The target is the signal recognition particle 19 kDa protein from the TACK group.

Target sequence: MHRRERKVIYPSYFDSRLSRKDGRRVPRSLAIRGPTLQDLINALKSLSMSFDVERDKGRPSRWYKFEGRVLVHYEGKKEELLKILAEEMVRQRREISGRSGQGN

Starting binder sequence: HHHEEEEEEHVVASGSTLEGKMAYLRMLYRRLRRLRRELRRKMRSAGGESPENREEIRYLKMVIRVILHNIRSAEREIREMMEEEEHQ

All structures and outcomes here are computed predictions, and none has been tested experimentally.

Carrying Val11 to Ser, Ser16 to Ile and Tyr59 to Asp, the binder is predicted to bind far more weakly than the baseline (the best design so far, here the starting one). Binder Tyr59, on helix 2, packs against and hydrogen-bonds to target Glu88 and Arg91, while the two loop residues have no lasting contact. The mutant has no reliable placement on the target. Aspartate may be too short, and repelled by Glu88.

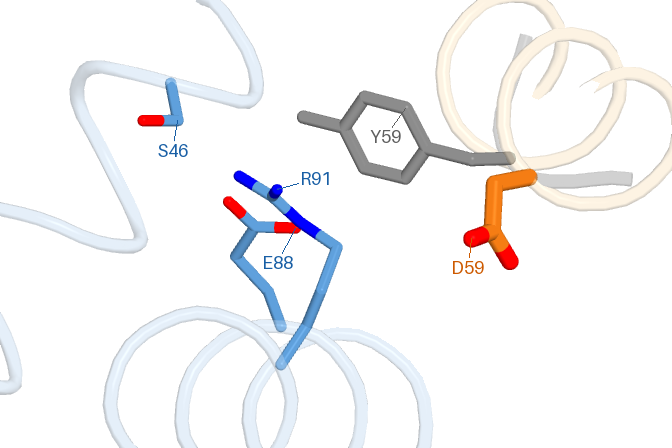
Tyr59 to Asp, overlaid near target Glu88 and Arg91, with the old side chain gray, the new one orange and the target blue. Throughout, dashed lines are the polar contacts of just the one model drawn; the text goes by what most predictions agree on, which may be fewer bonds.

With His10 to Gln, Tyr24 to Thr and Tyr59 to Lys, the modelled complex appears far less stable than the baseline, and its arrangement is uncertain. Binder Tyr24, on helix 1, hydrogen-bonds to the backbone of target Ser48 and Ser50 and rests on Met49 and Ser50. Threonine probably cannot reach that far, and lysine at 59 would bring a positive charge near target Arg91.

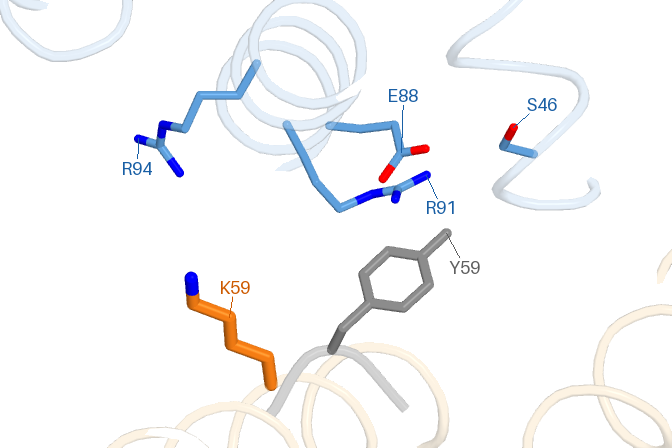
Tyr59 to Lys, overlaid near target Glu88, Arg91 and Arg94.

Changing Tyr59 to Phe, Met62 to Val, Arg76 to Ser and Glu77 to Asp makes the predicted hold much looser. No clear binding mode emerges. Phenylalanine keeps the ring at 59 but cannot hydrogen-bond through its side chain. The other mutations shorten binder residues that lie against target Leu47 (Met62), form a salt bridge with target Glu75 (Arg76) and touch target Arg4 (Glu77).

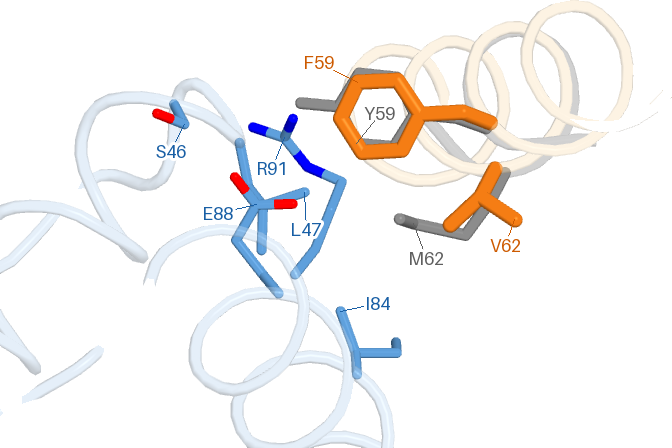
Tyr59 to Phe and Met62 to Val, overlaid near target Leu47, Ile84, Glu88 and Arg91.

The computed effect of Arg58 to Gln, Tyr59 to Phe and Ser73 to Pro on binding is strongly detrimental, leaving the binder without a definite position. The hydroxyl at 59 is missing again, but proline may also distort helix 2 where binder Ser73 meets target Glu75.

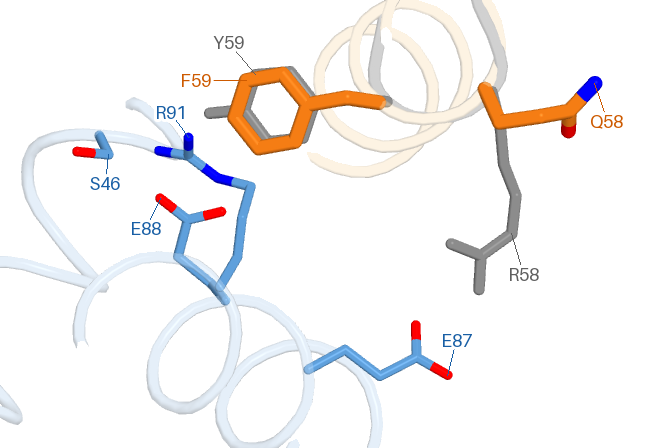
Tyr59 to Phe and Arg58 to Gln, overlaid near target Glu87, Glu88 and Arg91.

Carrying Val12 to Leu, Ala13 to Thr, Tyr59 to His and Ala74 to Thr, the binder is improved in predicted binding. Binder His59 keeps the hydrogen bonds to target Glu88 and Arg91, though it packs only on Arg91. A mostly neutral ring that both donates and accepts hydrogen bonds plausibly suits this oppositely charged pair. Binder Leu12 and Thr13 graze the target around Phe51, and Thr74 makes no lasting contact. Binder Ile67 now meets target Ser48, while His69 and Glu77 stop packing on target Glu75 and Arg4, respectively. The gain cannot be assigned to one mutation, and all four enter the new baseline.

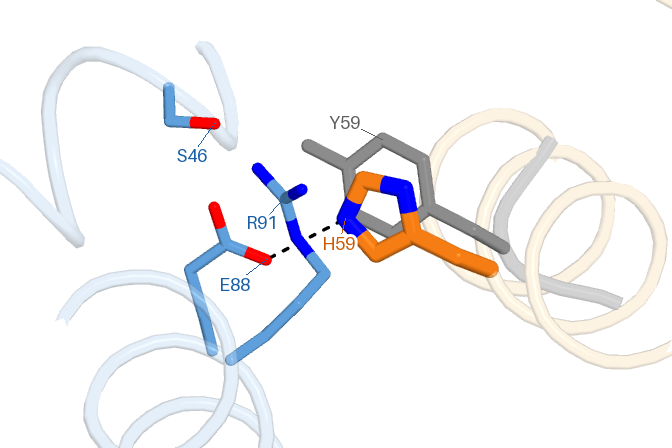
Tyr59 to His, beside target Ser46, Glu88 and Arg91.

With Leu12 to Ile, Arg31 to Tyr, Glu55 to Asp and Glu80 to Lys, the predicted complex looks much less stable and has no dependable geometry. Binder Arg31, on helix 1, hydrogen-bonds to target Ser48, and a rigid tyrosine may be unable to do the same. Neither binder glutamate has a steady contact in the baseline.

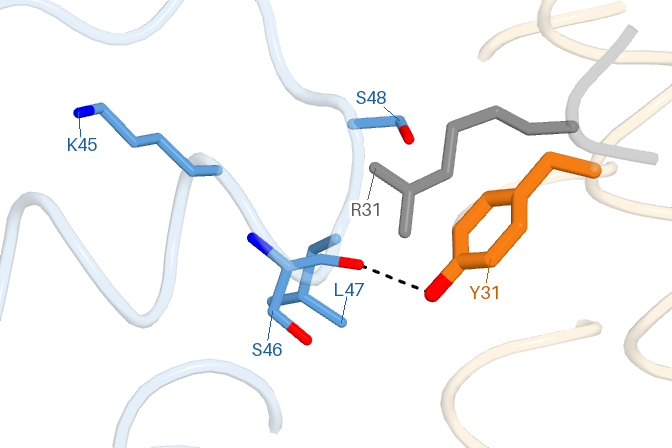
Arg31 to Tyr, beside target Lys45, Ser46, Leu47 and Ser48.

Changing Leu12 to Lys, Tyr24 to Thr and Glu80 to Trp greatly loosens the modelled hold. Binder Thr24 loses all of tyrosine's steady contacts, Lys12 only brushes target Asp52, and Trp80 finds no partner. The binder shifts, and its Asn70 hydrogen-bonds to the backbone of target Leu47 and Ser48, which apparently does not make up for the losses.

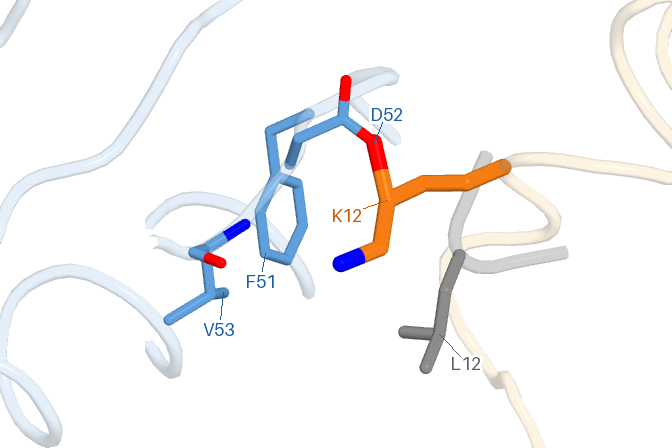
Leu12 to Lys, superposed near target Phe51, Asp52 and Val53.

The effect of Tyr24 to Asp, Arg31 to Met and Met62 to Gln on predicted binding is highly unfavorable, and the binder's placement is unresolved. Aspartate lacks tyrosine's ring and reach, methionine is a poor hydrogen-bond partner for target Ser48, and glutamine puts a polar group against target Leu47. Any of these could be responsible.

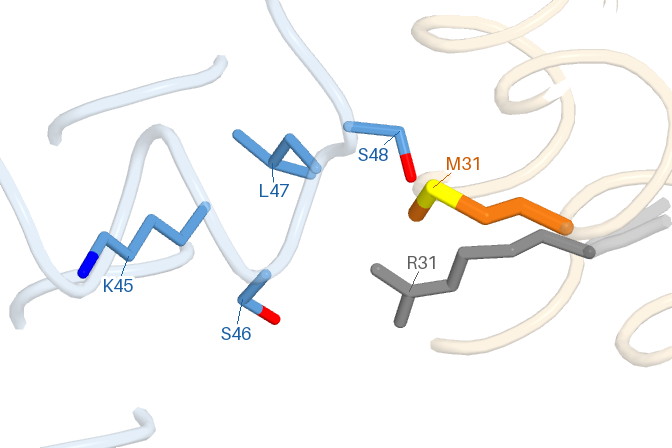
Arg31 to Met, overlaid near target Ser46, Leu47 and Ser48.

Carrying Tyr24 to Phe, Leu28 to Arg, Met62 to Leu and Val63 to Phe, the binder is severely impaired in computed binding and finds no clear seat. Position 24 loses its hydroxyl. Binder Leu28 and Val63 lightly touch the target's Ser46 to Ser48 stretch, so larger replacements may crowd it.

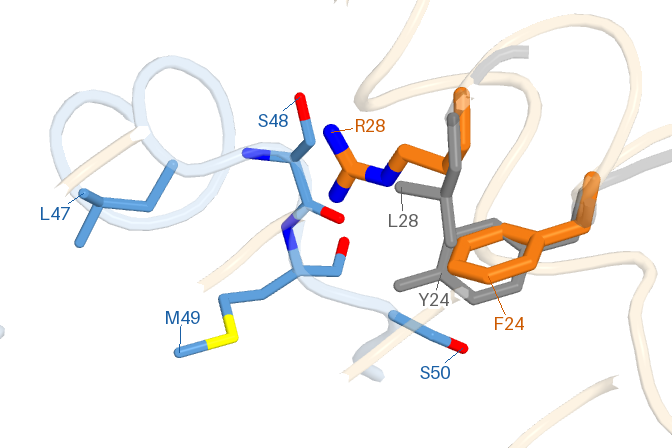
Tyr24 to Phe and Leu28 to Arg, overlaid near target Leu47, Ser48, Met49 and Ser50.

With Val63 to Ile, Asn70 to Ile and Ser73 to Asn, the complex is predicted to be far less stable, with no trustworthy structure. Binder Asn70 sits at the edge of contact with target Ser48, Met49, His73 and Tyr74, and Ser73 lies against target Glu75. These modest contacts do not readily explain so large a drop.

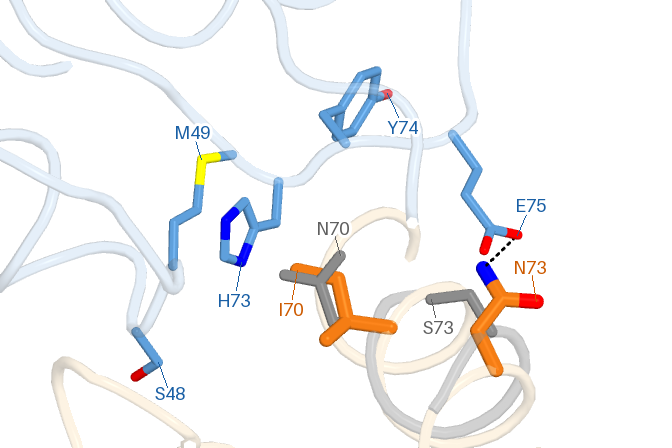
Asn70 to Ile and Ser73 to Asn, beside target Ser48, Met49, His73, Tyr74 and Glu75.

Changing Tyr24 to Phe, Arg76 to Trp, Glu77 to Gln and Glu80 to Lys leaves a much looser predicted hold, in a shifted position. Binder Phe24 still rests on target Ser50 but loses the backbone hydrogen bonds and the packing on Met49. Binder Trp76 trades the salt bridge with target Glu75 for contact with Met1. Both polar losses probably matter.

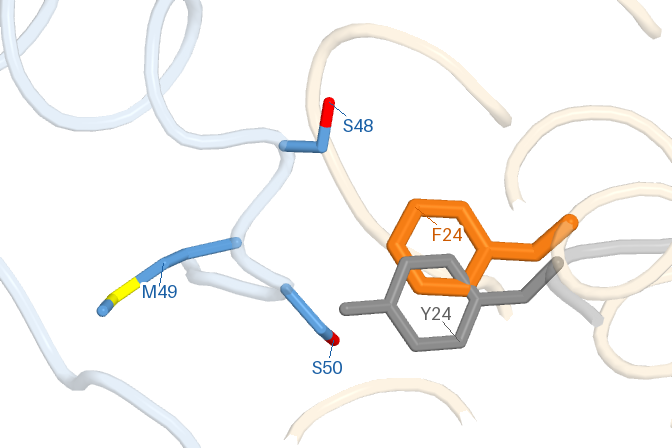
Tyr24 to Phe, beside target Ser48, Met49 and Ser50.

The modelled effect of Leu12 to Ile, Val66 to Ala and Arg76 to Gln on binding is strongly detrimental, and no convincing complex forms. Binder Val66 packs against target Met49 and Ile84, where alanine would likely leave a gap. Glutamine lacks the charge to pair with target Glu75.

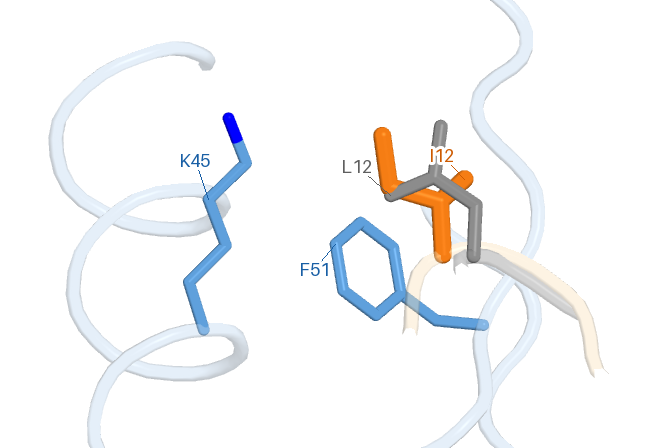
Leu12 to Ile, beside target Lys45 and Phe51.

Carrying Leu12 to Thr, Tyr24 to Phe and Arg31 to Lys, the binder is expected to bind more weakly than the baseline. Binder Lys31 keeps the hydrogen bond to target Ser48 and adds one to the Ser46 backbone, while Thr12 only skims target Phe51 and Asp52. The binder shifts, and its Phe24 again packs only on target Ser50, making the missing hydroxyl a likely contributor.

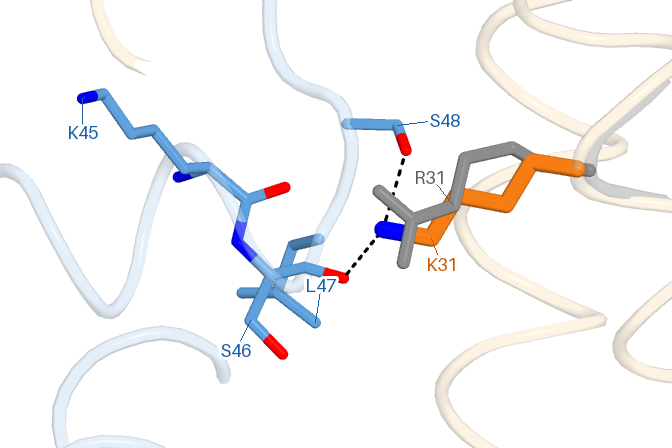
Arg31 to Lys, beside target Ser46, Leu47 and Ser48.

With Gly15 to Ile, Arg31 to Asn, Leu68 to Lys and Met82 to Glu, the computed complex appears about as stable as the baseline. Binder Asn31 still hydrogen-bonds to target Ser48, suggesting that this position can do without a positive charge. Binder Ile15 adds packing on target Ser50 and His73, and Lys68 and Glu82 have no steady contacts. The baseline is retained.

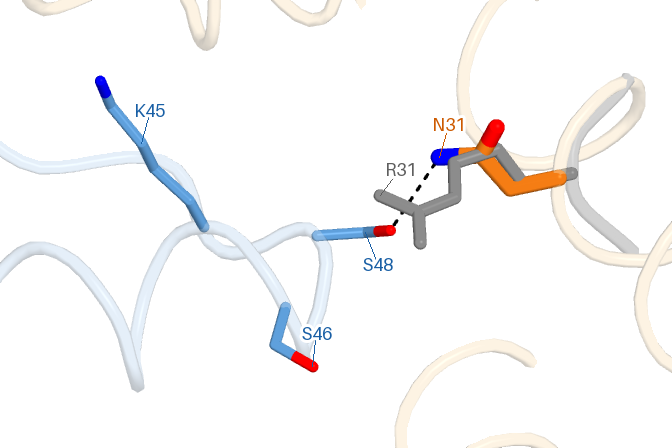
Arg31 to Asn, beside target Lys45, Ser46 and Ser48.

Changing Arg31 to Leu, Glu56 to Lys and Glu77 to Asp makes the predicted hold far looser and the binding mode unclear. Of these binder residues, only Arg31 has a steady contact in the baseline. Leucine cannot replace its hydrogen bond to target Ser48, so that mutation is the leading suspect.

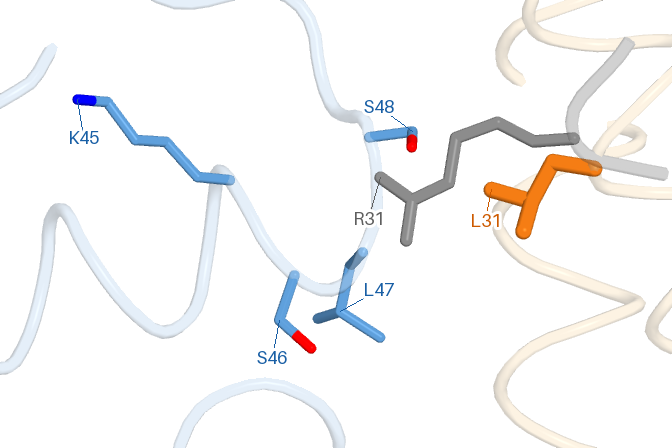
Arg31 to Leu, beside target Ser46, Leu47 and Ser48.

The predicted effect of Leu12 to Ile, His69 to Glu and Arg76 to Met on binding is very damaging, leaving no well-defined complex. Binder His69 lies against target Tyr74 and hydrogen-bonds to the Glu75 backbone. Adding a negative charge here while removing Arg76 probably turns attraction to Glu75 into repulsion. Ile12 has accompanied a large drop each time, but never alone.

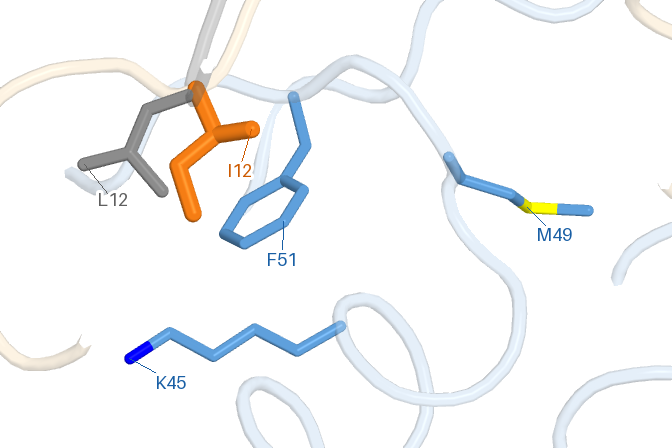
Leu12 to Ile, beside target Lys45, Met49 and Phe51.

Carrying Met27 to Ala, Asn70 to Glu and Glu80 to Leu, the binder is greatly impaired in modelled binding and cannot be placed reliably. Binder Met27 and Asn70 both brush target Ser48. Such light contacts leave the result unexplained, though both replacements of Asn70 have come with large losses.

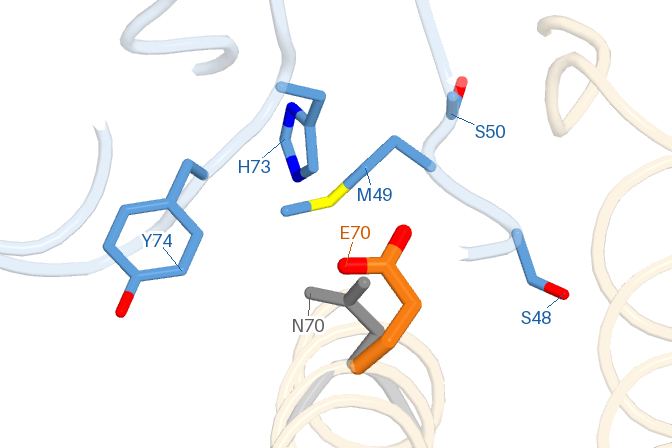
Asn70 to Glu, overlaid near target Ser48, Met49, His73 and Tyr74.

With Glu56 to Arg, Met62 to Phe and Glu85 to Leu, the predicted complex appears more stable than the baseline. Where binder Met62 packed only on target Leu47, Phe62 also reaches Ile84 and Glu87. The broad ring seems to cover this largely hydrophobic patch more fully. Binder Arg56 and Leu85 make no steady contacts, so Phe62 is the likeliest source of the gain, although it is not tested alone. All three mutations are kept.

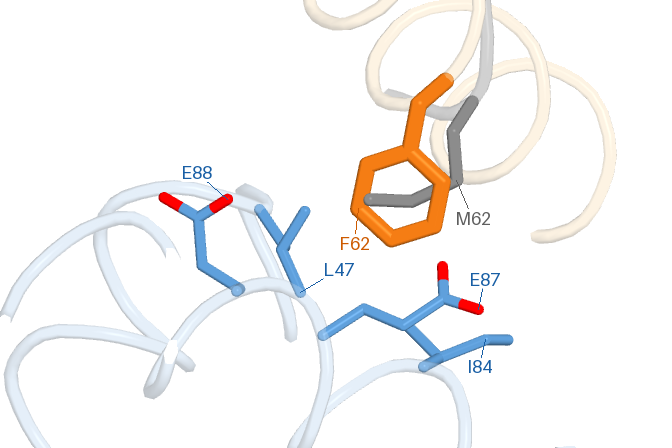
Met62 to Phe, beside target Leu47, Ile84, Glu87 and Glu88.

This mutant is the best design overall, with a confidently modelled interface and far better predicted binding than the start. It carries Val12 to Leu, Ala13 to Thr, Glu56 to Arg, Tyr59 to His, Met62 to Phe, Ala74 to Thr and Glu85 to Leu.

Final binder sequence: HHHEEEEEEHVLTSGSTLEGKMAYLRMLYRRLRRLRRELRRKMRSAGGESPENRERIRHLKFVIRVILHNIRSTEREIREMMEELEHQ

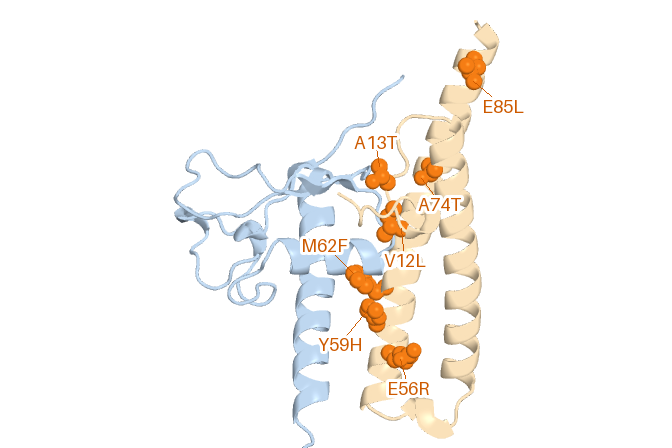
The whole final complex, with the target pale blue, the binder pale orange and side chains that differ from the start as orange spheres.

Every mutant combines several mutations, so preferences at single positions are inferences. Along the target's Ser48 to Phe51 stretch, the predictions favor tyrosine at binder position 24 and a hydrogen-bond donor such as arginine or asparagine at 31. Binder Leu12 packs on target Lys45 and Phe51 in the final model, and the backbones of binder residues 12 and 14 hydrogen-bond to target Ser50.

On helix 2, the predictions favor hydrophobic Phe62 and Val66 over target Leu47, Met49 and Ile84, with a polar ring such as histidine at 59 between target Glu88 and Arg91. Around target Glu75 they favor keeping binder His69, a small Ser73 and a positive Arg76. They disfavor losing the hydroxyl at 24, a nonpolar residue at 31, a charged or purely nonpolar one at 59, smaller side chains at 62 or 66, and a negative charge near target Glu75.